The target is small ribosomal subunit protein uS19.

Target sequence: MPRSVKKGPFYDNHLLVKVLKQKDLKNKKVIKTWSRRSTILPQFRGNTFAVYNGRVHIPVYINEDMVGHKLGEFSPTRTYRGHDKKDKKIQKK

Starting minibinder sequence: DYRNPPDVFSRVEGIIYLDDFDADEAIDILKRGLRYQVEQGEGYEFKRMFETFKKVILEEYKDDSEKKVRKIKRIFDEVEEEIKLLLQ

Predicted complex (target, then binder):
């Protein structure tokens, strides 16, 4: 089986715990995080995550269309502009 | 991935969340990320990101136990010493 079997949904557990702690609250707190790699779970719907983009935390409201995507997809990086030399990743000399 | 600052801070965020976390692991991850960025000429950018991380984390845990808050401060103190060595 190729990559789909190995890859299951990656997410940082502390995000899910924070979501579940405020599941029944009317006034949900914005969850600040650096975890751009976490997969958006169905339980995240209705919450706002402030996702770091390299300079600031961008507020991202979670709806049904976002489930299965990564948090970082909705918080574009602002500090990176290296598109002129994309294969200069070899160790700096 | 130690080469991507958001990933560095994300890993440390997850470690600090734990009730009984390993401060030395968090320090090592931050120092590795710092050293890589200094090697790439991005040390001051990492310092700015770290200062934001420190501020947000200390605010998040300000009402936690004194033991945990002191442990978090030790992490940041050690990393700041490394920053002074590498960026001065």

All structures and binding outcomes described here come from computed models of the complex, and none is measured.

The first candidate carries F53V, replacing a phenylalanine in binder helix 3 that rests against target W34. Introducing F53V sharply lowers the predicted affinity, and the starting design remains the incumbent. The variant cannot be placed reliably on the target, plausibly because valine is too short to cover the tryptophan ring.

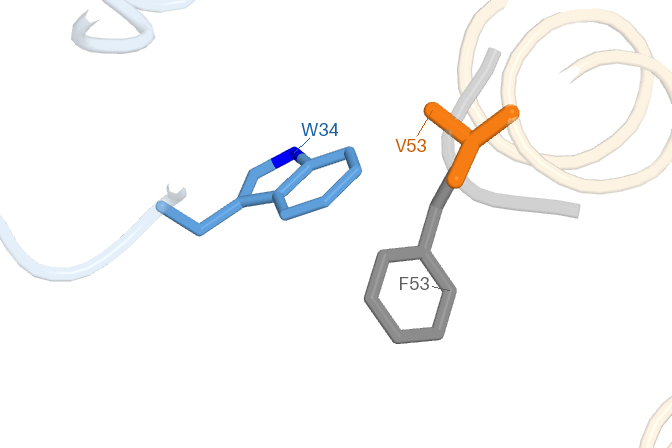
F53V is overlaid on the earlier pose beside target W34, with the old side chain gray, the new one orange and the target blue. These views use one predicted model apiece and draw its polar contacts as dashes; the description keeps to bonds found in a majority of the models.

E13N alters a helix 1 glutamate that lies against target H14, T33 and W34, hydrogen bonding to the first two and to the backbone of the third. In this variant, the modelled interaction is greatly weakened. No dependable binding arrangement emerges. Asparagine is shorter and uncharged, and probably cannot sustain the same hydrogen bonds.

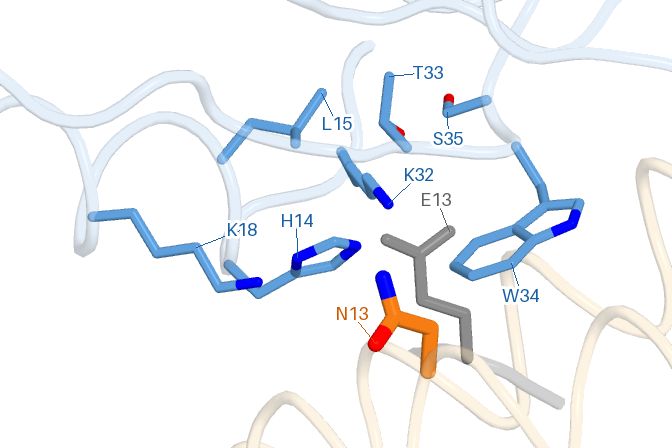
E13N is shown with target residues including H14, T33 and W34.

E13L puts leucine in place of the same glutamate, the partner of target H14, T33 and W34. On evaluation, this binder is predicted to bind far more weakly than the incumbent. Its position on the target is uncertain. A leucine side chain cannot form hydrogen bonds, which suggests that nonpolar bulk is insufficient here.

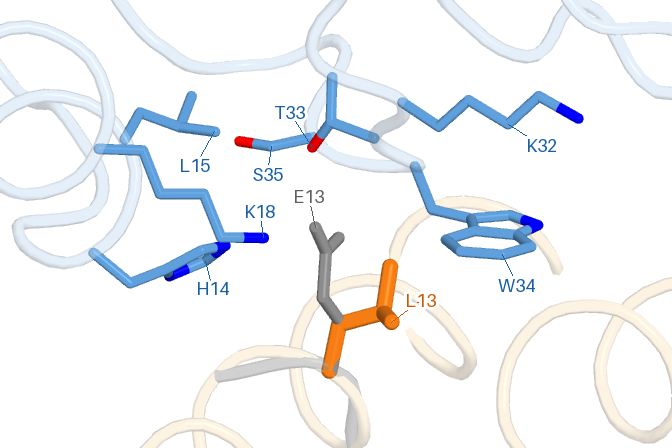
E13L is overlaid on the earlier pose near target H14, T33 and W34.

Y17F removes the hydroxyl from a helix 1 tyrosine that contacts target H14, V17 and K18. With phenylalanine swapped in, the design becomes a stronger predicted binder and the new incumbent. The ring keeps the same partners, so the contacts do not explain the gain. One possibility is that this partly nonpolar patch of target helix offers the hydroxyl nothing in exchange for lost water.

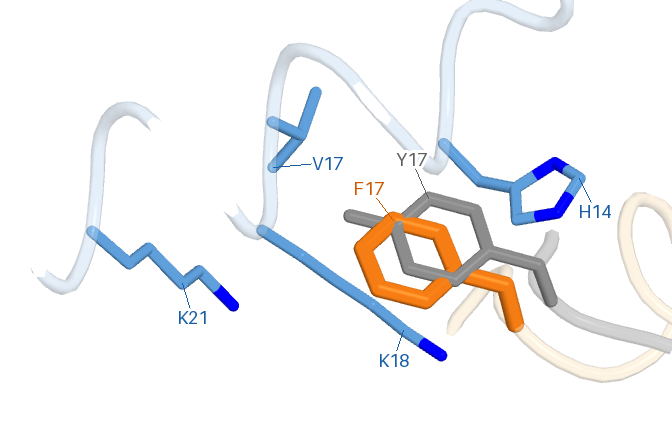
Y17F appears beside target H14, V17, K18 and K21.

D1K reverses the charge of the binder's first residue, a loop aspartate without persistent target contacts. Put simply, D1K is expected to make the binder hold the target much less tightly. The models yield no trustworthy complex. The target is rich in lysine and arginine, so a loss of long-range attraction is a possible cause.

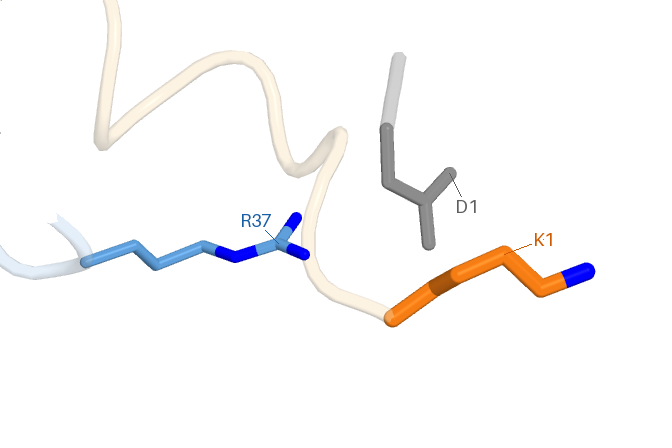
D1K is overlaid on the earlier pose with target R37.

D1E lengthens that same unengaged aspartate while preserving its charge. The computed effect on binding is favorable, and D1E joins Y17F in the incumbent. Binder E1 also lacks a stable partner on the target. A preference for negative charge would fit both replacements here, although no contact accounts for the advantage of glutamate over aspartate.

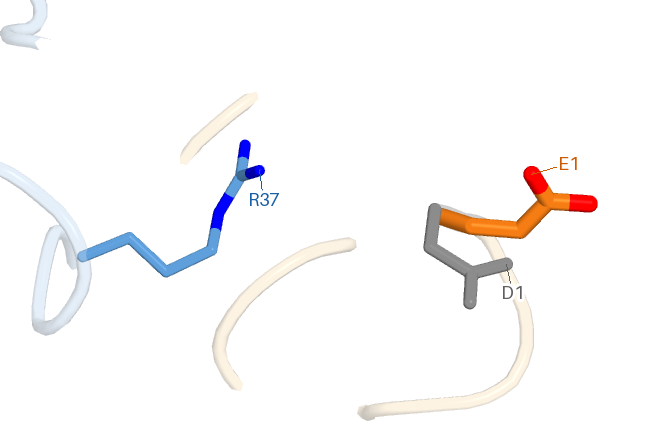
D1E is shown with target R37.

E13Q substitutes an amide for the binder carboxylate that hydrogen bonds to target H14, T33 and the W34 backbone. Introducing it lowers the predicted affinity substantially. The binder shifts, with Q13 touching target H14 and W34 and hydrogen bonding to T33 and the K32 backbone. Since glutamine matches glutamate in length, the original network probably depends on the charge and acceptor oxygens of the carboxylate.

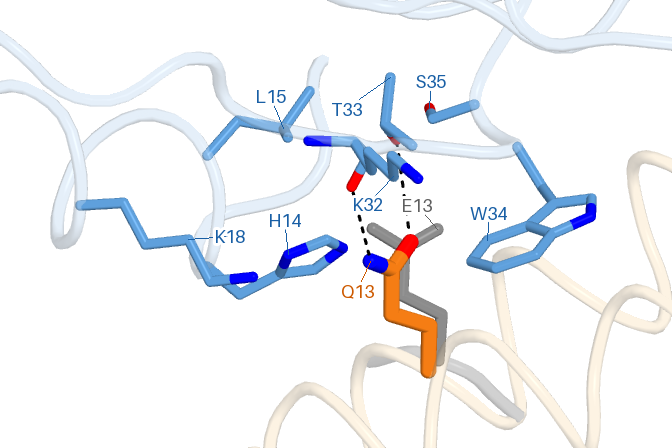
E13Q is shown among target residues including H14, K32, T33 and W34.

F17W enlarges the binder ring that sits against target H14, V17 and K18. In the F17W variant, the predicted interaction is weakened. Tryptophan retains target H14 and V17 but loses K18, suggesting that the fused ring fits this helical surface less well than a phenyl group.

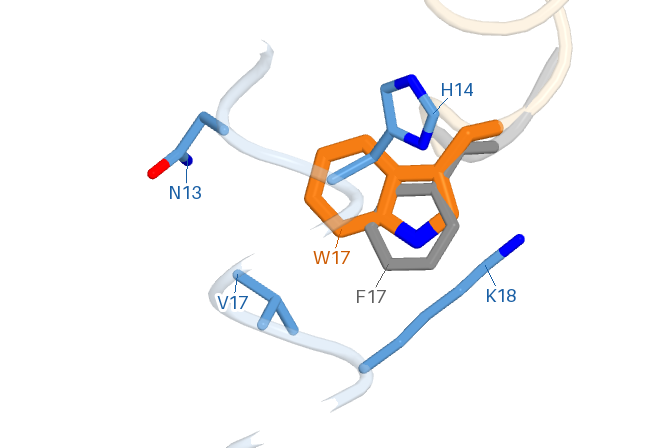
F17W appears with target N13, H14, V17 and K18.

M49R places a positive charge in helix 3, where methionine leans on target Y52. This candidate is computed to bind far more weakly than the incumbent, and no reliable placement is found. Arginine probably forfeits a nonpolar contact and may also be repelled by target R55, which already lies close to binder R48.

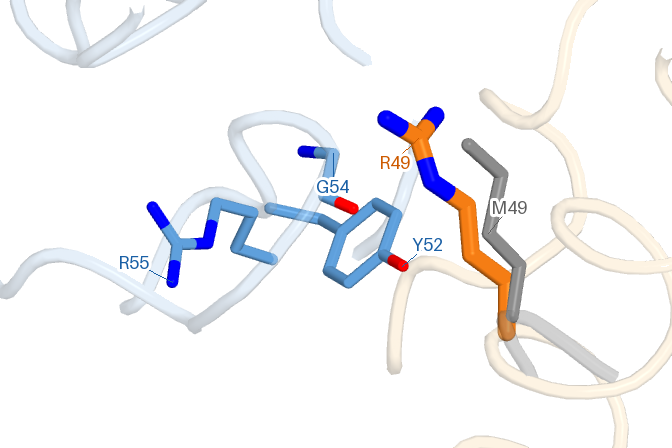
M49R is overlaid on the earlier pose with target Y52, G54 and R55.

E13V puts a short, branched side chain where binder E13 hydrogen bonds to target H14, T33 and the W34 backbone. Swapping in valine leaves a much weaker binder in the prediction. V13 still touches target H14 and W34 but makes none of the hydrogen bonds, again implying that packing alone cannot satisfy this site.

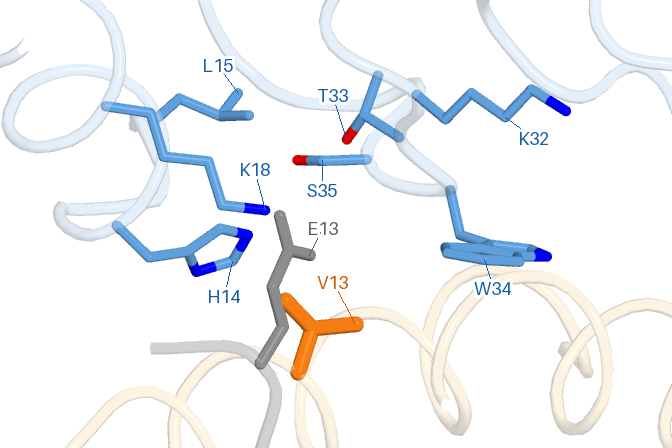
E13V is shown with target residues including H14, T33 and W34.

F53Y adds a hydroxyl to the helix 3 ring that meets target W34. In short, the replacement is predicted to loosen binding greatly. No credible bound structure is available to show why, but the hydroxyl may be crowded or buried without a partner. Taken with F53V, this suggests a site sensitive to both size and polarity.

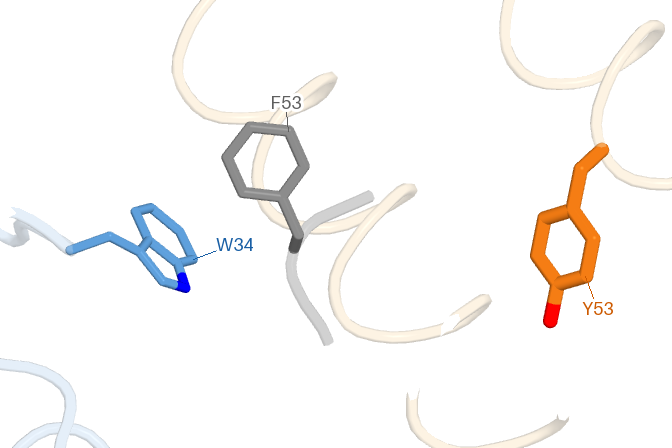
F53Y is overlaid on the earlier pose beside target W34.

E60A truncates the helix 3 glutamate that forms a salt bridge with target K18. Its modelled effect on binding is detrimental. Alanine has no lasting target contact, and the hydrogen bond from binder E13 to target H14 also disappears. The salt bridge may therefore both attract the target and steady the neighbouring polar contacts.

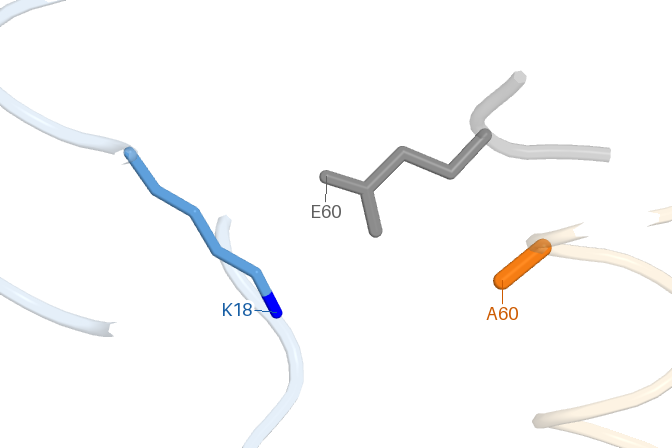
E60A is shown with target K18.

D7N neutralizes a helix 1 aspartate that, in the incumbent, lies against target R37 and forms a salt bridge with it. Introducing D7N greatly reduces the expected affinity. The binder has no well-defined place on the target. Because asparagine is close to aspartate in shape, the missing charge is the likeliest cause.

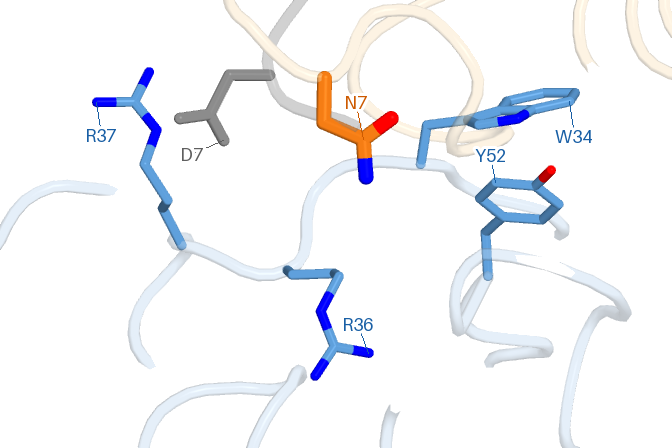
D7N is overlaid on the earlier pose with target W34, R36, R37 and Y52.

D7E keeps the charge that pairs with target R37 but extends it by one methylene group. In this variant, the computed interaction is severely weakened. The binder moves, E7 lies against target K32 and W34, and binder P6 loses contact with target R36. Charge alone thus seems insufficient, and the shorter reach of aspartate probably matters as well.

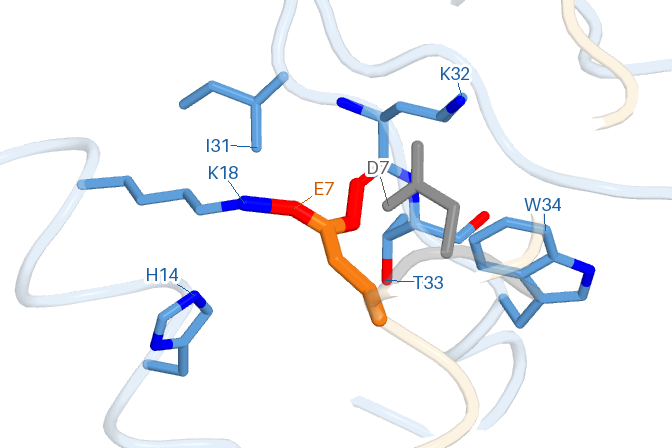
D7E is shown with the old binder laid onto the new pose, near target residues including K32, T33 and W34.

F17I exchanges the binder ring on target H14, V17 and K18 for a branched aliphatic group. On evaluation, this binder is predicted to bind much more weakly than the incumbent. Isoleucine keeps the same partners, but nearby polar contacts rearrange: binder S10 gains hydrogen bonds to target H14, while binder E13 loses its bond to H14 and forms a salt bridge with target K18. A flat ring may help hold the histidine in its original arrangement.

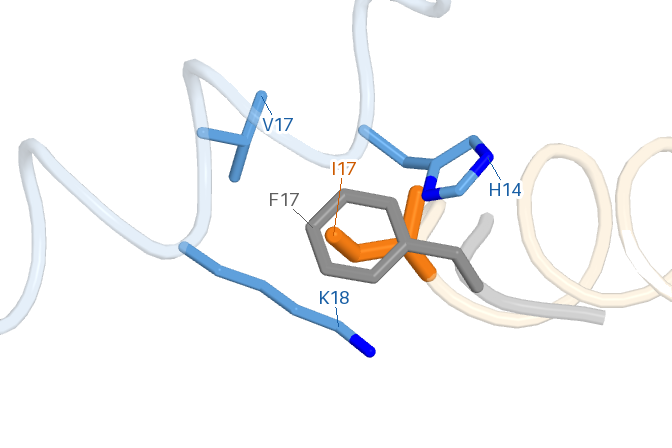
F17I appears beside target H14, V17 and K18.

V56R replaces a compact helix 3 residue that contacts target W34. With arginine swapped in, the design is expected to be a far weaker binder. The models do not settle on a convincing complex. A long, charged side chain probably disrupts the close packing around the tryptophan, and nearby target K32 may repel it.

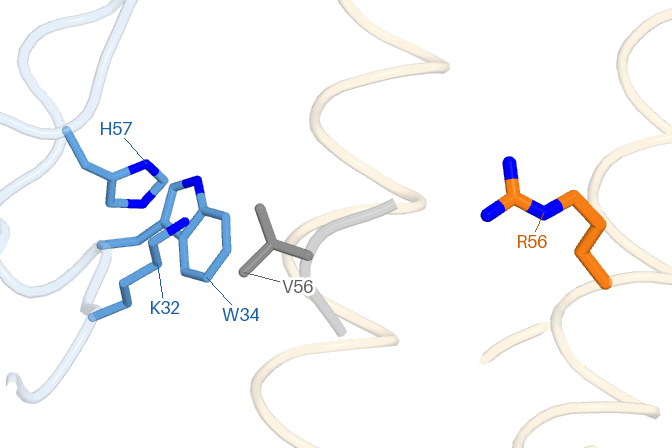
V56R is overlaid on the earlier pose with target K32, W34 and H57.

M49E puts an acid in place of the binder methionine on target Y52. Put simply, M49E makes the binder hold less tightly in the models. E49 keeps the Y52 contact and hydrogen bonds to target W34, which binder T52 now also touches, but binder R48 loses its hydrogen bond to the target G54 backbone. With M49R, this suggests that the site prefers an uncharged side chain, and that new contacts need not repay the cost of partly burying a charge.

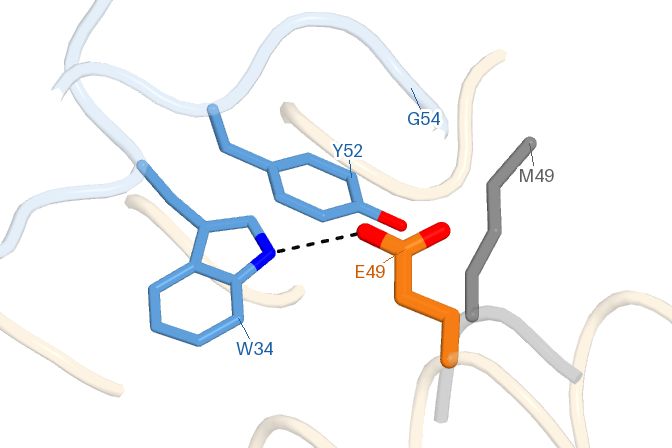
M49E is shown with target W34, Y52 and G54.

S10E enlarges a helix 1 serine that sits against target W34 and S35. The predicted effect on binding is strongly detrimental. E10 hydrogen bonds to target H14, T33 and the backbones of W34 and S35, but comes close to the like charge of target D12. Binder E13 loses its hold on target T33, and binder P6 leaves target R36. The added glutamate appears to compete with E13 for the same site.

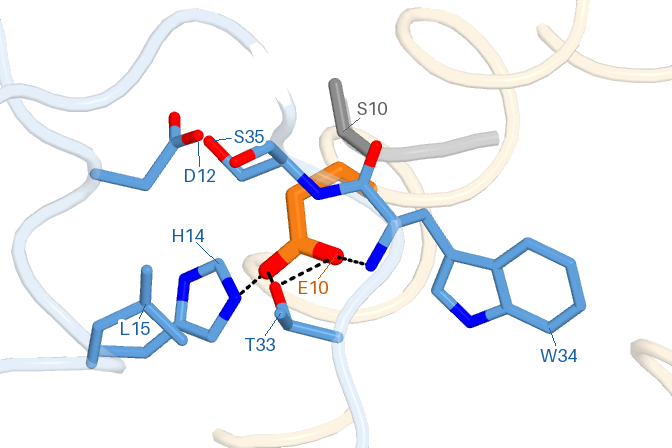
S10E appears among target D12, H14, L15, T33, W34 and S35.

P6M replaces a proline early in helix 1 that touches target R36. Introducing P6M raises the predicted affinity, and this candidate becomes the incumbent. Methionine keeps the R36 contact and also reaches target Y52 and N53, although the salt bridge between binder D7 and target R37 is lost. The broader packing of the long, flexible side chain presumably outweighs that loss.

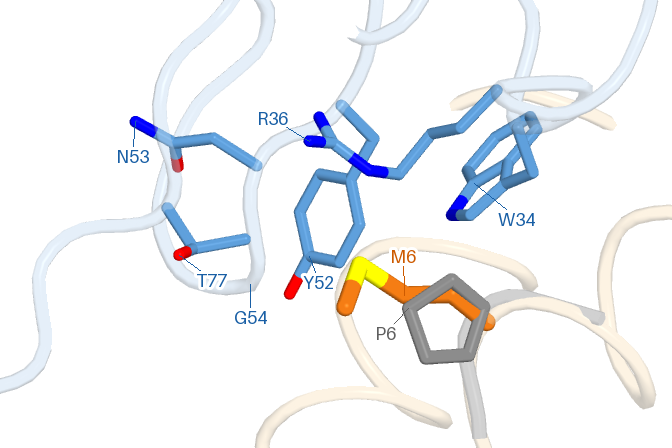
P6M is shown with target residues including R36, Y52 and N53.

The best design of the series is D1E+P6M+Y17F, which has a confidently modelled interface and is predicted to bind far more strongly than the starting design.

Final sequence: EYRNPMDVFSRVEGIIFLDDFDADEAIDILKRGLRYQVEQGEGYEFKRMFETFKKVILEEYKDDSEKKVRKIKRIFDEVEEEIKLLLQ

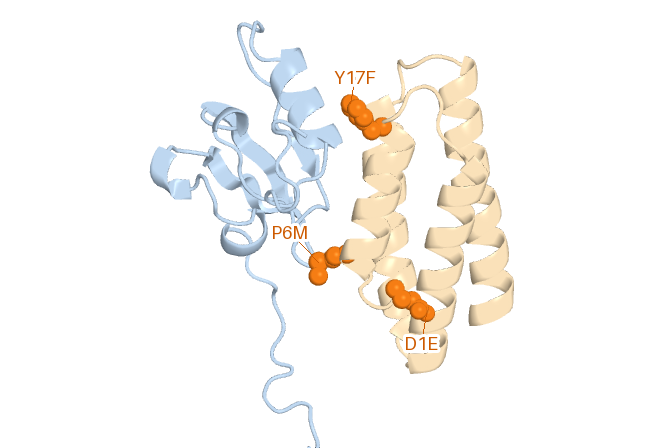
The whole final complex is shown with the target pale blue, the binder pale orange and the side chains of D1E+P6M+Y17F as orange spheres.

The predictions favor a binder that surrounds target W34 with nonpolar side chains, here F9, F53 and V56, and anchors beside it through E13, which hydrogen bonds to target H14, T33 and the W34 backbone. They favor phenylalanine at binder position 17 against target H14, V17 and K18, and glutamate at position 60 to pair with K18. Methionines at binder positions 6 and 49 suit the surface around target Y52, while a small serine at position 10 bonds to target D12 and leaves room for E13. Glutamate is preferred at binder position 1 despite having no steady contact. Aspartate is preferred at position 7, although that comparison is made only while P6 and the salt bridge to target R37 are present.

The models disfavor amide or aliphatic replacements for binder E13, valine or tyrosine at position 53, tryptophan or isoleucine at 17, positive charge at 1, 49 or 56, and glutamate at 7, 10 or 49. Although the target is strongly basic, an acidic side chain within the interface appears to help only where its length and position suit the surrounding contacts.